Shaping a nanobody against a BolA family regulator

Let us begin with a tyrosine. It sits on a helix of our target, a bacterial BolA family transcriptional regulator, and the CDR2 loop of our starting nanobody gathers around it. All the structures and binding outcomes that follow come from computation, and none has been measured.

Here is the target: MMATPATVAQLIRDAFECESVEVEDLTGTQNHYGVTVVSAAFQGKSAVERHQMVYRALGELMKEEVHALTINPKLP

And here is the starting binder: QLQLVESGGGLVQAGGSMRLSCAASGTDDGFIMGWHRQAPGKQRELVAKIVFDLTYYDDSVKGRFTISRDNTKNTVYLQMNSLKVEDTAVYYCAAADIFDPSRLYWGQGTQVTVSS

Modelled complex:
Amino acid sequence: MMATPATVAQLIRDAFECESVEVEDLTGTQNHYGVTVVSAAFQGKSAVERHQMVYRALGELMKEEVHALTINPKLP
Amino acid sequence: QLQLVESGGGLVQAGGSMRLSCAASGTDDGFIMGWHRQAPGKQRELVAKIVFDLTYYDDSVKGRFTISRDNTKNTVYLQMNSLKVEDTAVYYCAAADIFDPSRLYWGQGTQVTVSS
Repeated sequence: MMATPATVAQLIRDAFECESVEVEDLTGTQNHYGVTVVSAAFQGKSAVERHQMVYRALGELMKEEVHALTINPKLP
Repeated sequence: QLQLVESGGGLVQAGGSMRLSCAASGTDDGFIMGWHRQAPGKQRELVAKIVFDLTYYDDSVKGRFTISRDNTKNTVYLQMNSLKVEDTAVYYCAAADIFDPSRLYWGQGTQVTVSS
């Protein structure tokens, strides 16, 4: 699977319901992404737990394609 | 105050096993922990990493190596089985805070030599 902002956003939307997902390739090398996720699914979740939800959504993509993930997980 | 100290390396016969340890003081469960290796004349490469309860492996070591962590001891392990001569390298423990994942902290490395 090719790691692009669109692919990263789609994996997150597939994993849990999101009001919005914005993904930026922070380095232009397709291996470090900034991700802003707005979701009611974060209700009652700590910052660490919200990060965990996003890491799980990316799964196999995190092995070799995405080296770093800067996450901003927000409530609506 | 974050310190990474590797141990457990040495000489081992091909087909053998070895366990590396990384004492990772100053880390907690919000850290990405990993093992990288650098063979002579090659670039340092990721071998395995663990993020929360999720583990990731380079294809060259899948099924042979297992990364694990013991948060009560702030220690990360790499169990290496079915070792090959190609696994010969300096192995480095690495850590990154999940909130600042582009800043990696490194240990000093431990030599693993696999002889035929």

Numbering runs sequentially along each chain, with no antibody scheme. Our tyrosine is the target's Y55, and its helix also carries A47, V48, H51, Q52 and R56.

The first round tries I98Y in the binder's CDR3, where the isoleucine rests against the target's V48 and H51. I98Y is expected to lower affinity for the target. The tyrosine only grazes target residues H51, Y55 and L69, so its broad ring probably fits poorly where a compact, branched side chain sat. We keep the isoleucine.

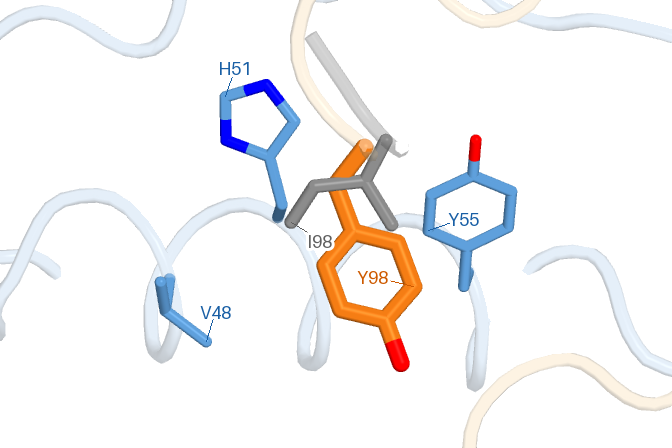
I98Y is shown with the old side chain in gray, the new one in orange, and target residues V48, H51 and Y55 in blue. In every panel, a dashed line is a polar contact in that particular model; the text counts only contacts that most of the models share.

Now take V51I in CDR2, where the valine leans on the target's Y55. With V51I in place, the binder is predicted to roughly match the running best. Isoleucine makes the same contact, and its extra carbon seems to add nothing, so valine stays.

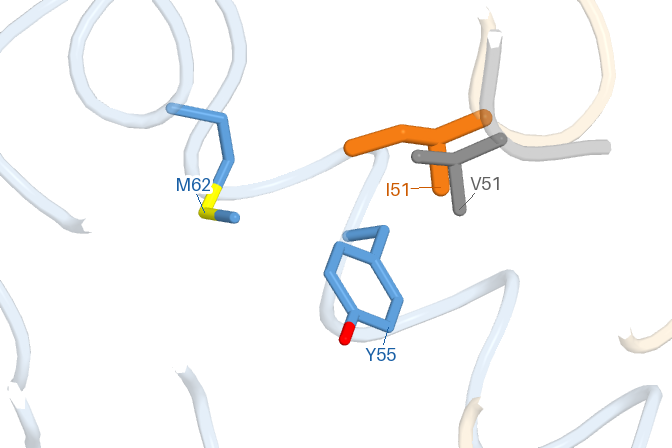
V51I is shown beside target residues Y55 and M62.

Further along CDR2, Y56H replaces a tyrosine that lies against the target's M62 and K63. This change does not appreciably alter the binder's computed affinity. Histidine keeps touching K63 and hydrogen bonds to its backbone, which may offset losing M62. The edit is not carried forward.

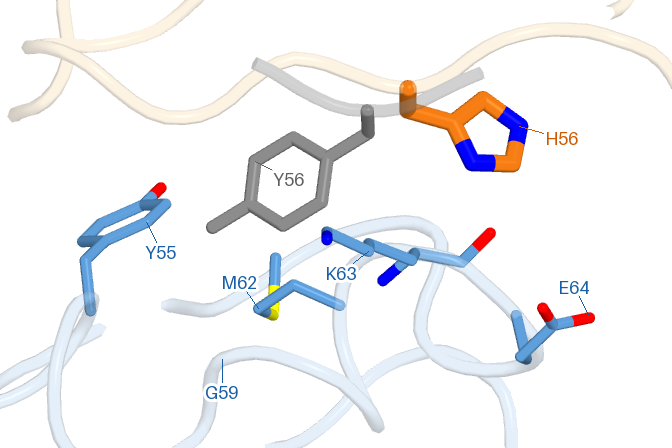
Y56H appears with target residues Y55, G59, M62, K63 and E64.

Next comes D97S, at a CDR3 aspartate with no lasting hold on the target. With D97S applied, predicted binding is enhanced, and this becomes the running best. The serine has no stable partner on the target either, so contacts do not explain the gain. Perhaps removing the charge helps the loop settle.

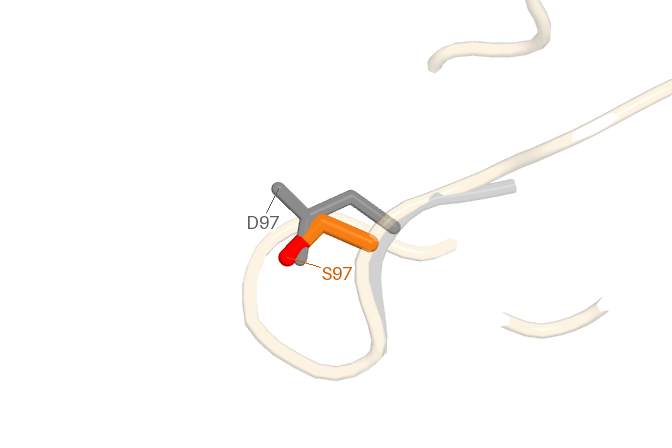
D97S is shown with no target residue near enough to draw.

We return to the binder tyrosine that meets the target's M62 and K63, with Y56W. This edit yields a binder modelled as about equivalent to the running best, and it is set aside. Tryptophan rests on K63 alone, suggesting that a larger ring finds nothing more to grip.

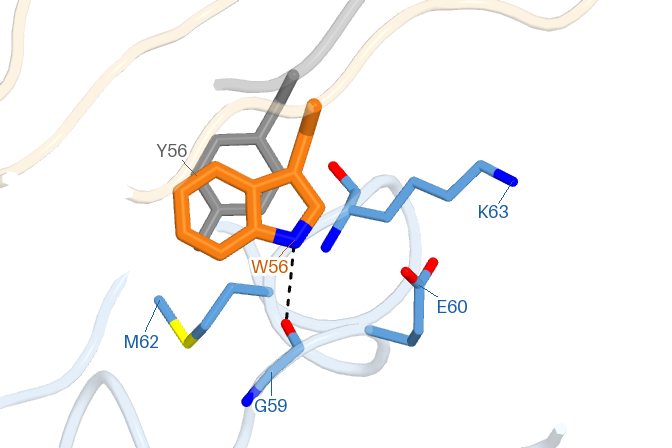
Y56W appears with target residues G59, E60, M62 and K63.

What about Y56E, which puts an acid in place of that same ring beside the target's M62 and K63? Y56E is expected to leave affinity essentially intact. Glutamate lies along K63 without a salt bridge appearing. The position seems tolerant of quite different chemistry, and tyrosine remains.

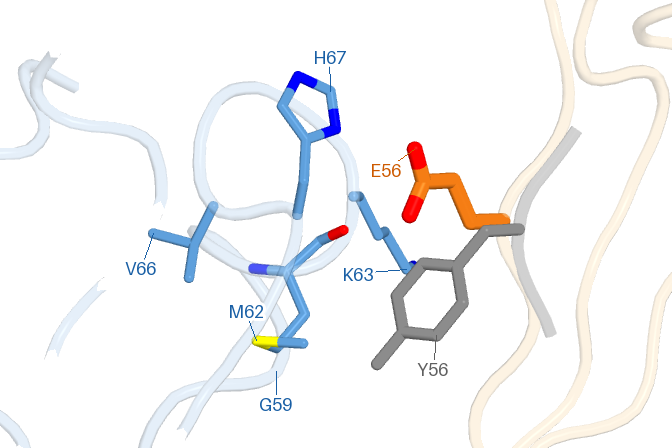
Y56E is shown among target residues G59, M62, K63, V66 and H67.

The next round, V51Y, revisits the binder valine that touches the target's Y55. With V51Y in place, the binder is predicted to underperform the running best. The new ring still reaches Y55, but the binder's neighbouring F52 loses the target's H51 and Y55. There seems to be room for isoleucine here, while tyrosine displaces its neighbour. We keep valine.

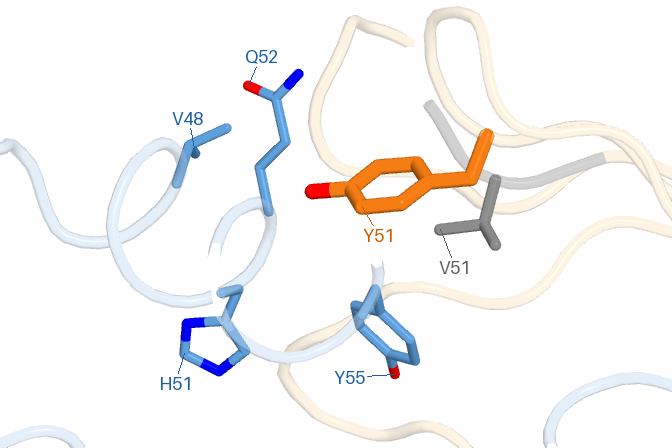
V51Y appears with target residues V48, H51, Q52 and Y55.

Over in CDR3, F99L replaces a phenylalanine that covers the target's A47, V48 and H51. The change decreases the binder's computed affinity and is dropped. Leucine reaches A47 and H51 but misses V48. Elsewhere, the binder's L54 gains the target's M62, and its I98 trades the target's V48 for Y55. Binder D53 loses its salt bridge to target R56, and binder Y56 lets go of target K63. The smaller side chain apparently lets the whole interface shift.

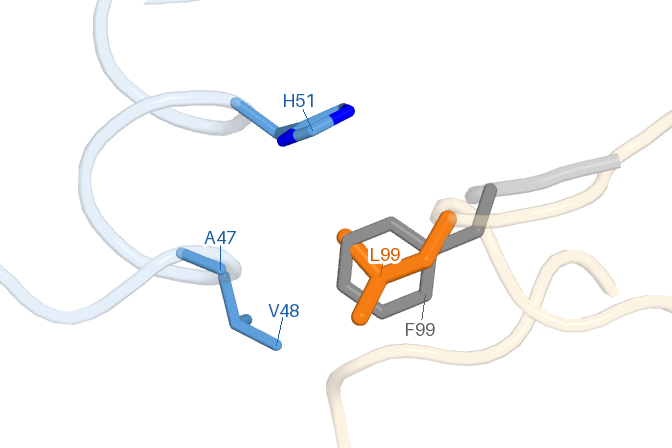
F99L is shown against target residues A47, V48 and H51.

Now consider T55Q, at a CDR2 threonine that just brushes the target's K63. With T55Q applied, predicted binding is more or less maintained. Glutamine finds no consistent partner, so this position probably contributes little, and threonine stays.

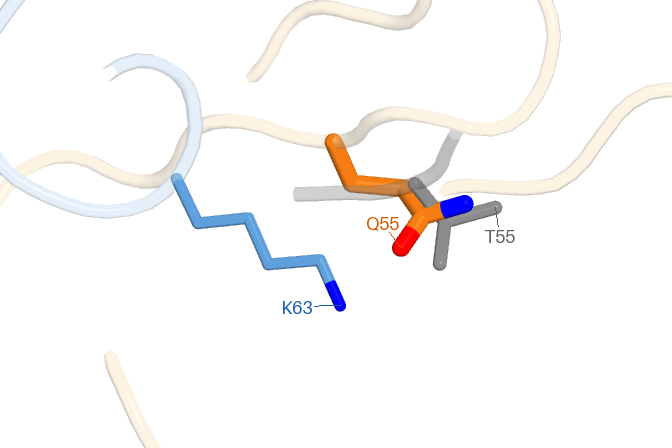
T55Q is shown near target residue K63.

I98R brings a positive charge to the place where the binder's isoleucine meets the target's V48 and H51. This edit yields a binder predicted to be far looser, and it is discarded. The nanobody can no longer be placed reliably on the target, so we have no contacts to read. Taken with the tyrosine result, this suggests a need for something compact and nonpolar.

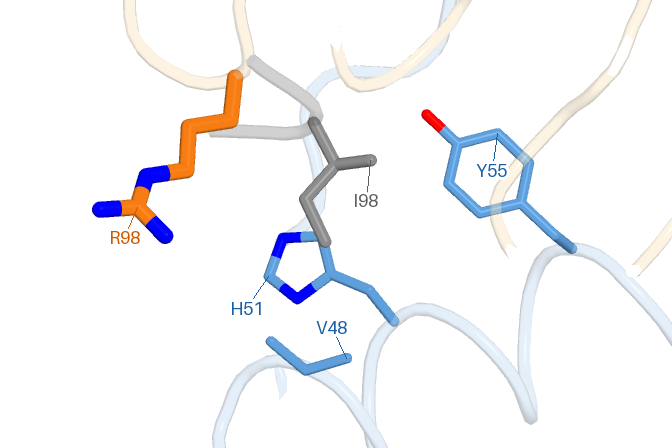
I98R appears with target residues V48, H51 and Y55.

Next door, F99R swaps out the ring that sits on the target's A47, V48 and H51. F99R is expected to lower affinity, so phenylalanine stays. Arginine makes no lasting contact, and the binder's F52 and L54 lose the target's V48 and Y55 respectively. New contacts form, from binder F31 to target V48, binder K49 to target K63 and binder Y56 to the target's G59 backbone, but they seem unable to replace the ring.

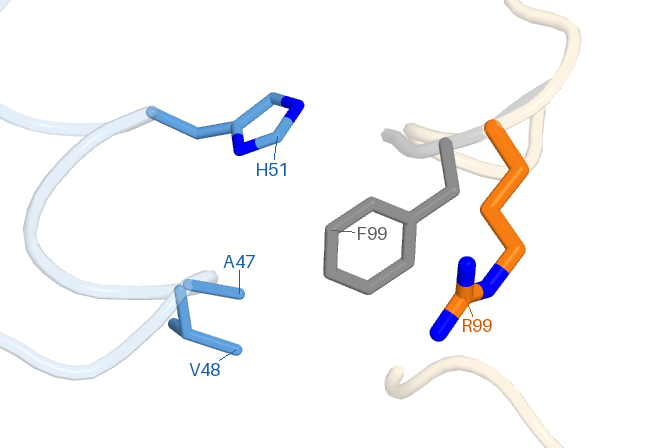
F99R appears with target residues A47, V48 and H51.

We move to CDR1 for I32N, where the isoleucine is only in glancing contact with the target's Y55. With I32N in place, the binder is predicted to fall far short of the running best, which we retain. Asparagine hydrogen bonds to Y55, and the binder's Y56 and Y57 gain hydrogen bonds to the target's G59 and K63, yet binder L54 comes away from target Y55. A polar group here may disrupt nonpolar packing that is worth more than the new bonds.

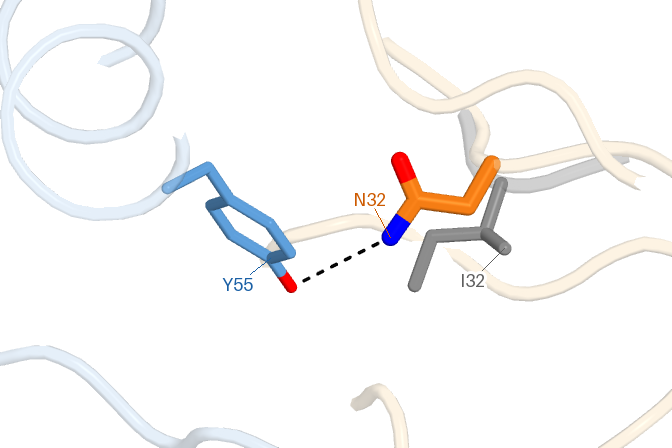
I32N is shown beside target residue Y55.

F99S puts a small polar side chain where the binder's phenylalanine spans the target's A47, V48 and H51. The change sharply decreases computed affinity and is rejected. No dependable bound arrangement emerges. With leucine, arginine and serine all falling short, the broad aromatic face is probably what matters.

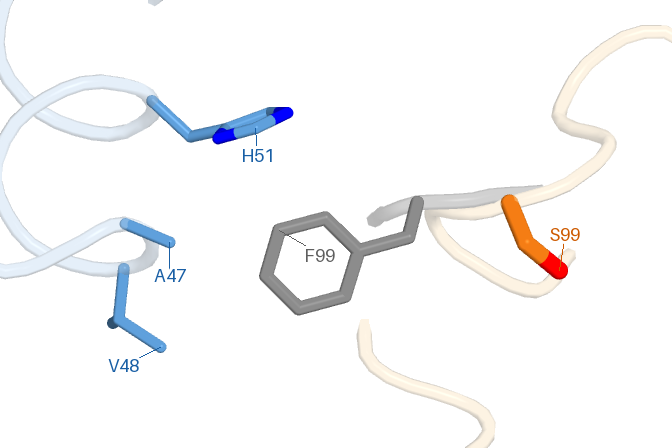
F99S is shown with target residues A47, V48 and H51.

V51I now comes up again, this time in the binder carrying D97S, with the valine still against the target's Y55. With V51I applied, modelled binding is about maintained. Isoleucine again keeps the contact, apparently tolerated without benefit, and we stay with valine.

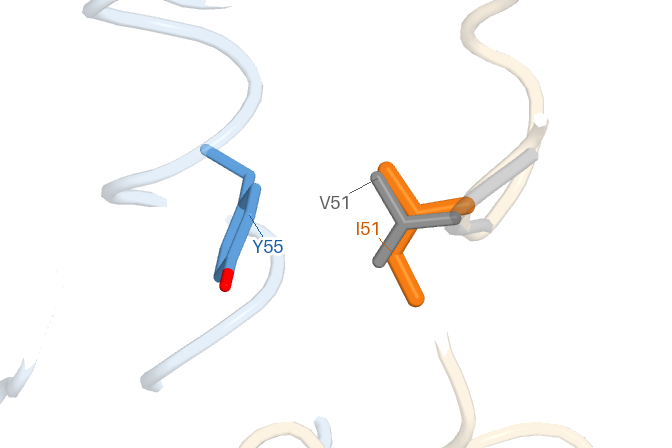
V51I appears next to target residue Y55.

Then we have S102R in CDR3, where the serine scarcely reaches the target's loop residue H32. S102R yields a binder predicted to be tighter, and it joins the running best. Arginine lies against H32 and hydrogen bonds to it. The binder's I32 also settles onto the target's V66 and H67, and its K49 hydrogen bonds to the backbone of target K63. The longer reach plausibly anchors this edge and draws the surfaces together.

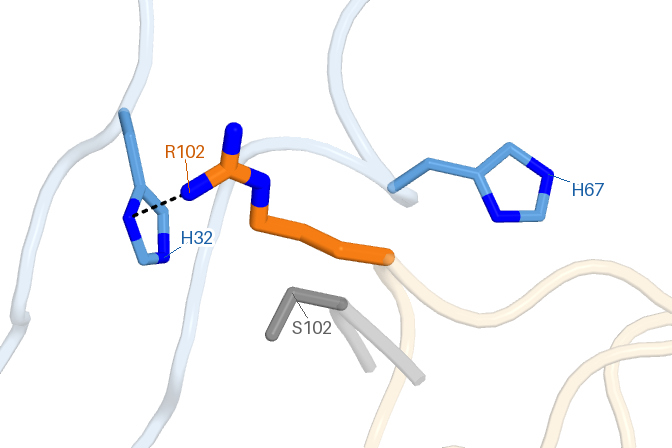
S102R is shown with target residues H32 and H67.

Back in CDR2, L54M replaces a leucine that, in the running best, rests on the target's Y55. L54M is expected to raise affinity, and we keep it. Methionine contacts both Y55 and R56 of the target, probably because its longer, flexible chain can follow the helix surface.

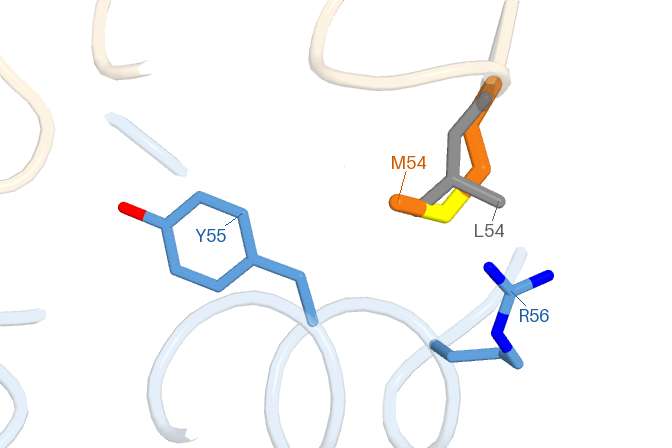
L54M is shown with target residues Y55 and R56.

The best design overall therefore carries L54M, D97S and S102R. It is predicted to bind far better than the starting nanobody, and its interface is modelled with confidence.

Here is its sequence: QLQLVESGGGLVQAGGSMRLSCAASGTDDGFIMGWHRQAPGKQRELVAKIVFDMTYYDDSVKGRFTISRDNTKNTVYLQMNSLKVEDTAVYYCAAASIFDPRRLYWGQGTQVTVSS

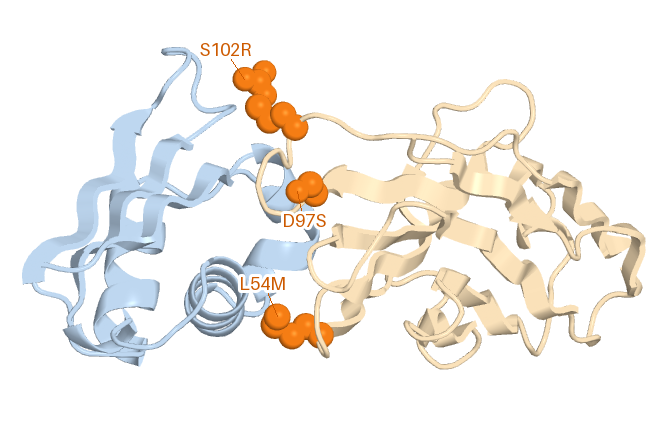
The whole final complex is shown with the target in pale blue, the binder in pale orange, and the side chains changed by L54M, D97S and S102R as orange spheres.

So what does this target want? The predictions favor nonpolar cover for its helix from A47 to R56. On the binder, that means an aromatic ring at 99, a compact hydrophobic side chain at 98, valine or isoleucine at 51, and methionine over leucine at 54. The binder's F52 and D53 add packing and a salt bridge there, though neither was edited. Beyond that helix, the predictions favor isoleucine at binder position 32, against the target's V66 and H67, and arginine at 102, reaching the target's H32. They also prefer serine to aspartate at binder position 97, for reasons the contacts leave open.

Binder positions 55 and 56 tolerate the substitutions tried. What the predictions advise against is arginine at 98 or 99, a bulky ring at 51 or 98, a smaller side chain at 99, and a polar one such as asparagine at 32, even when it offers a new hydrogen bond.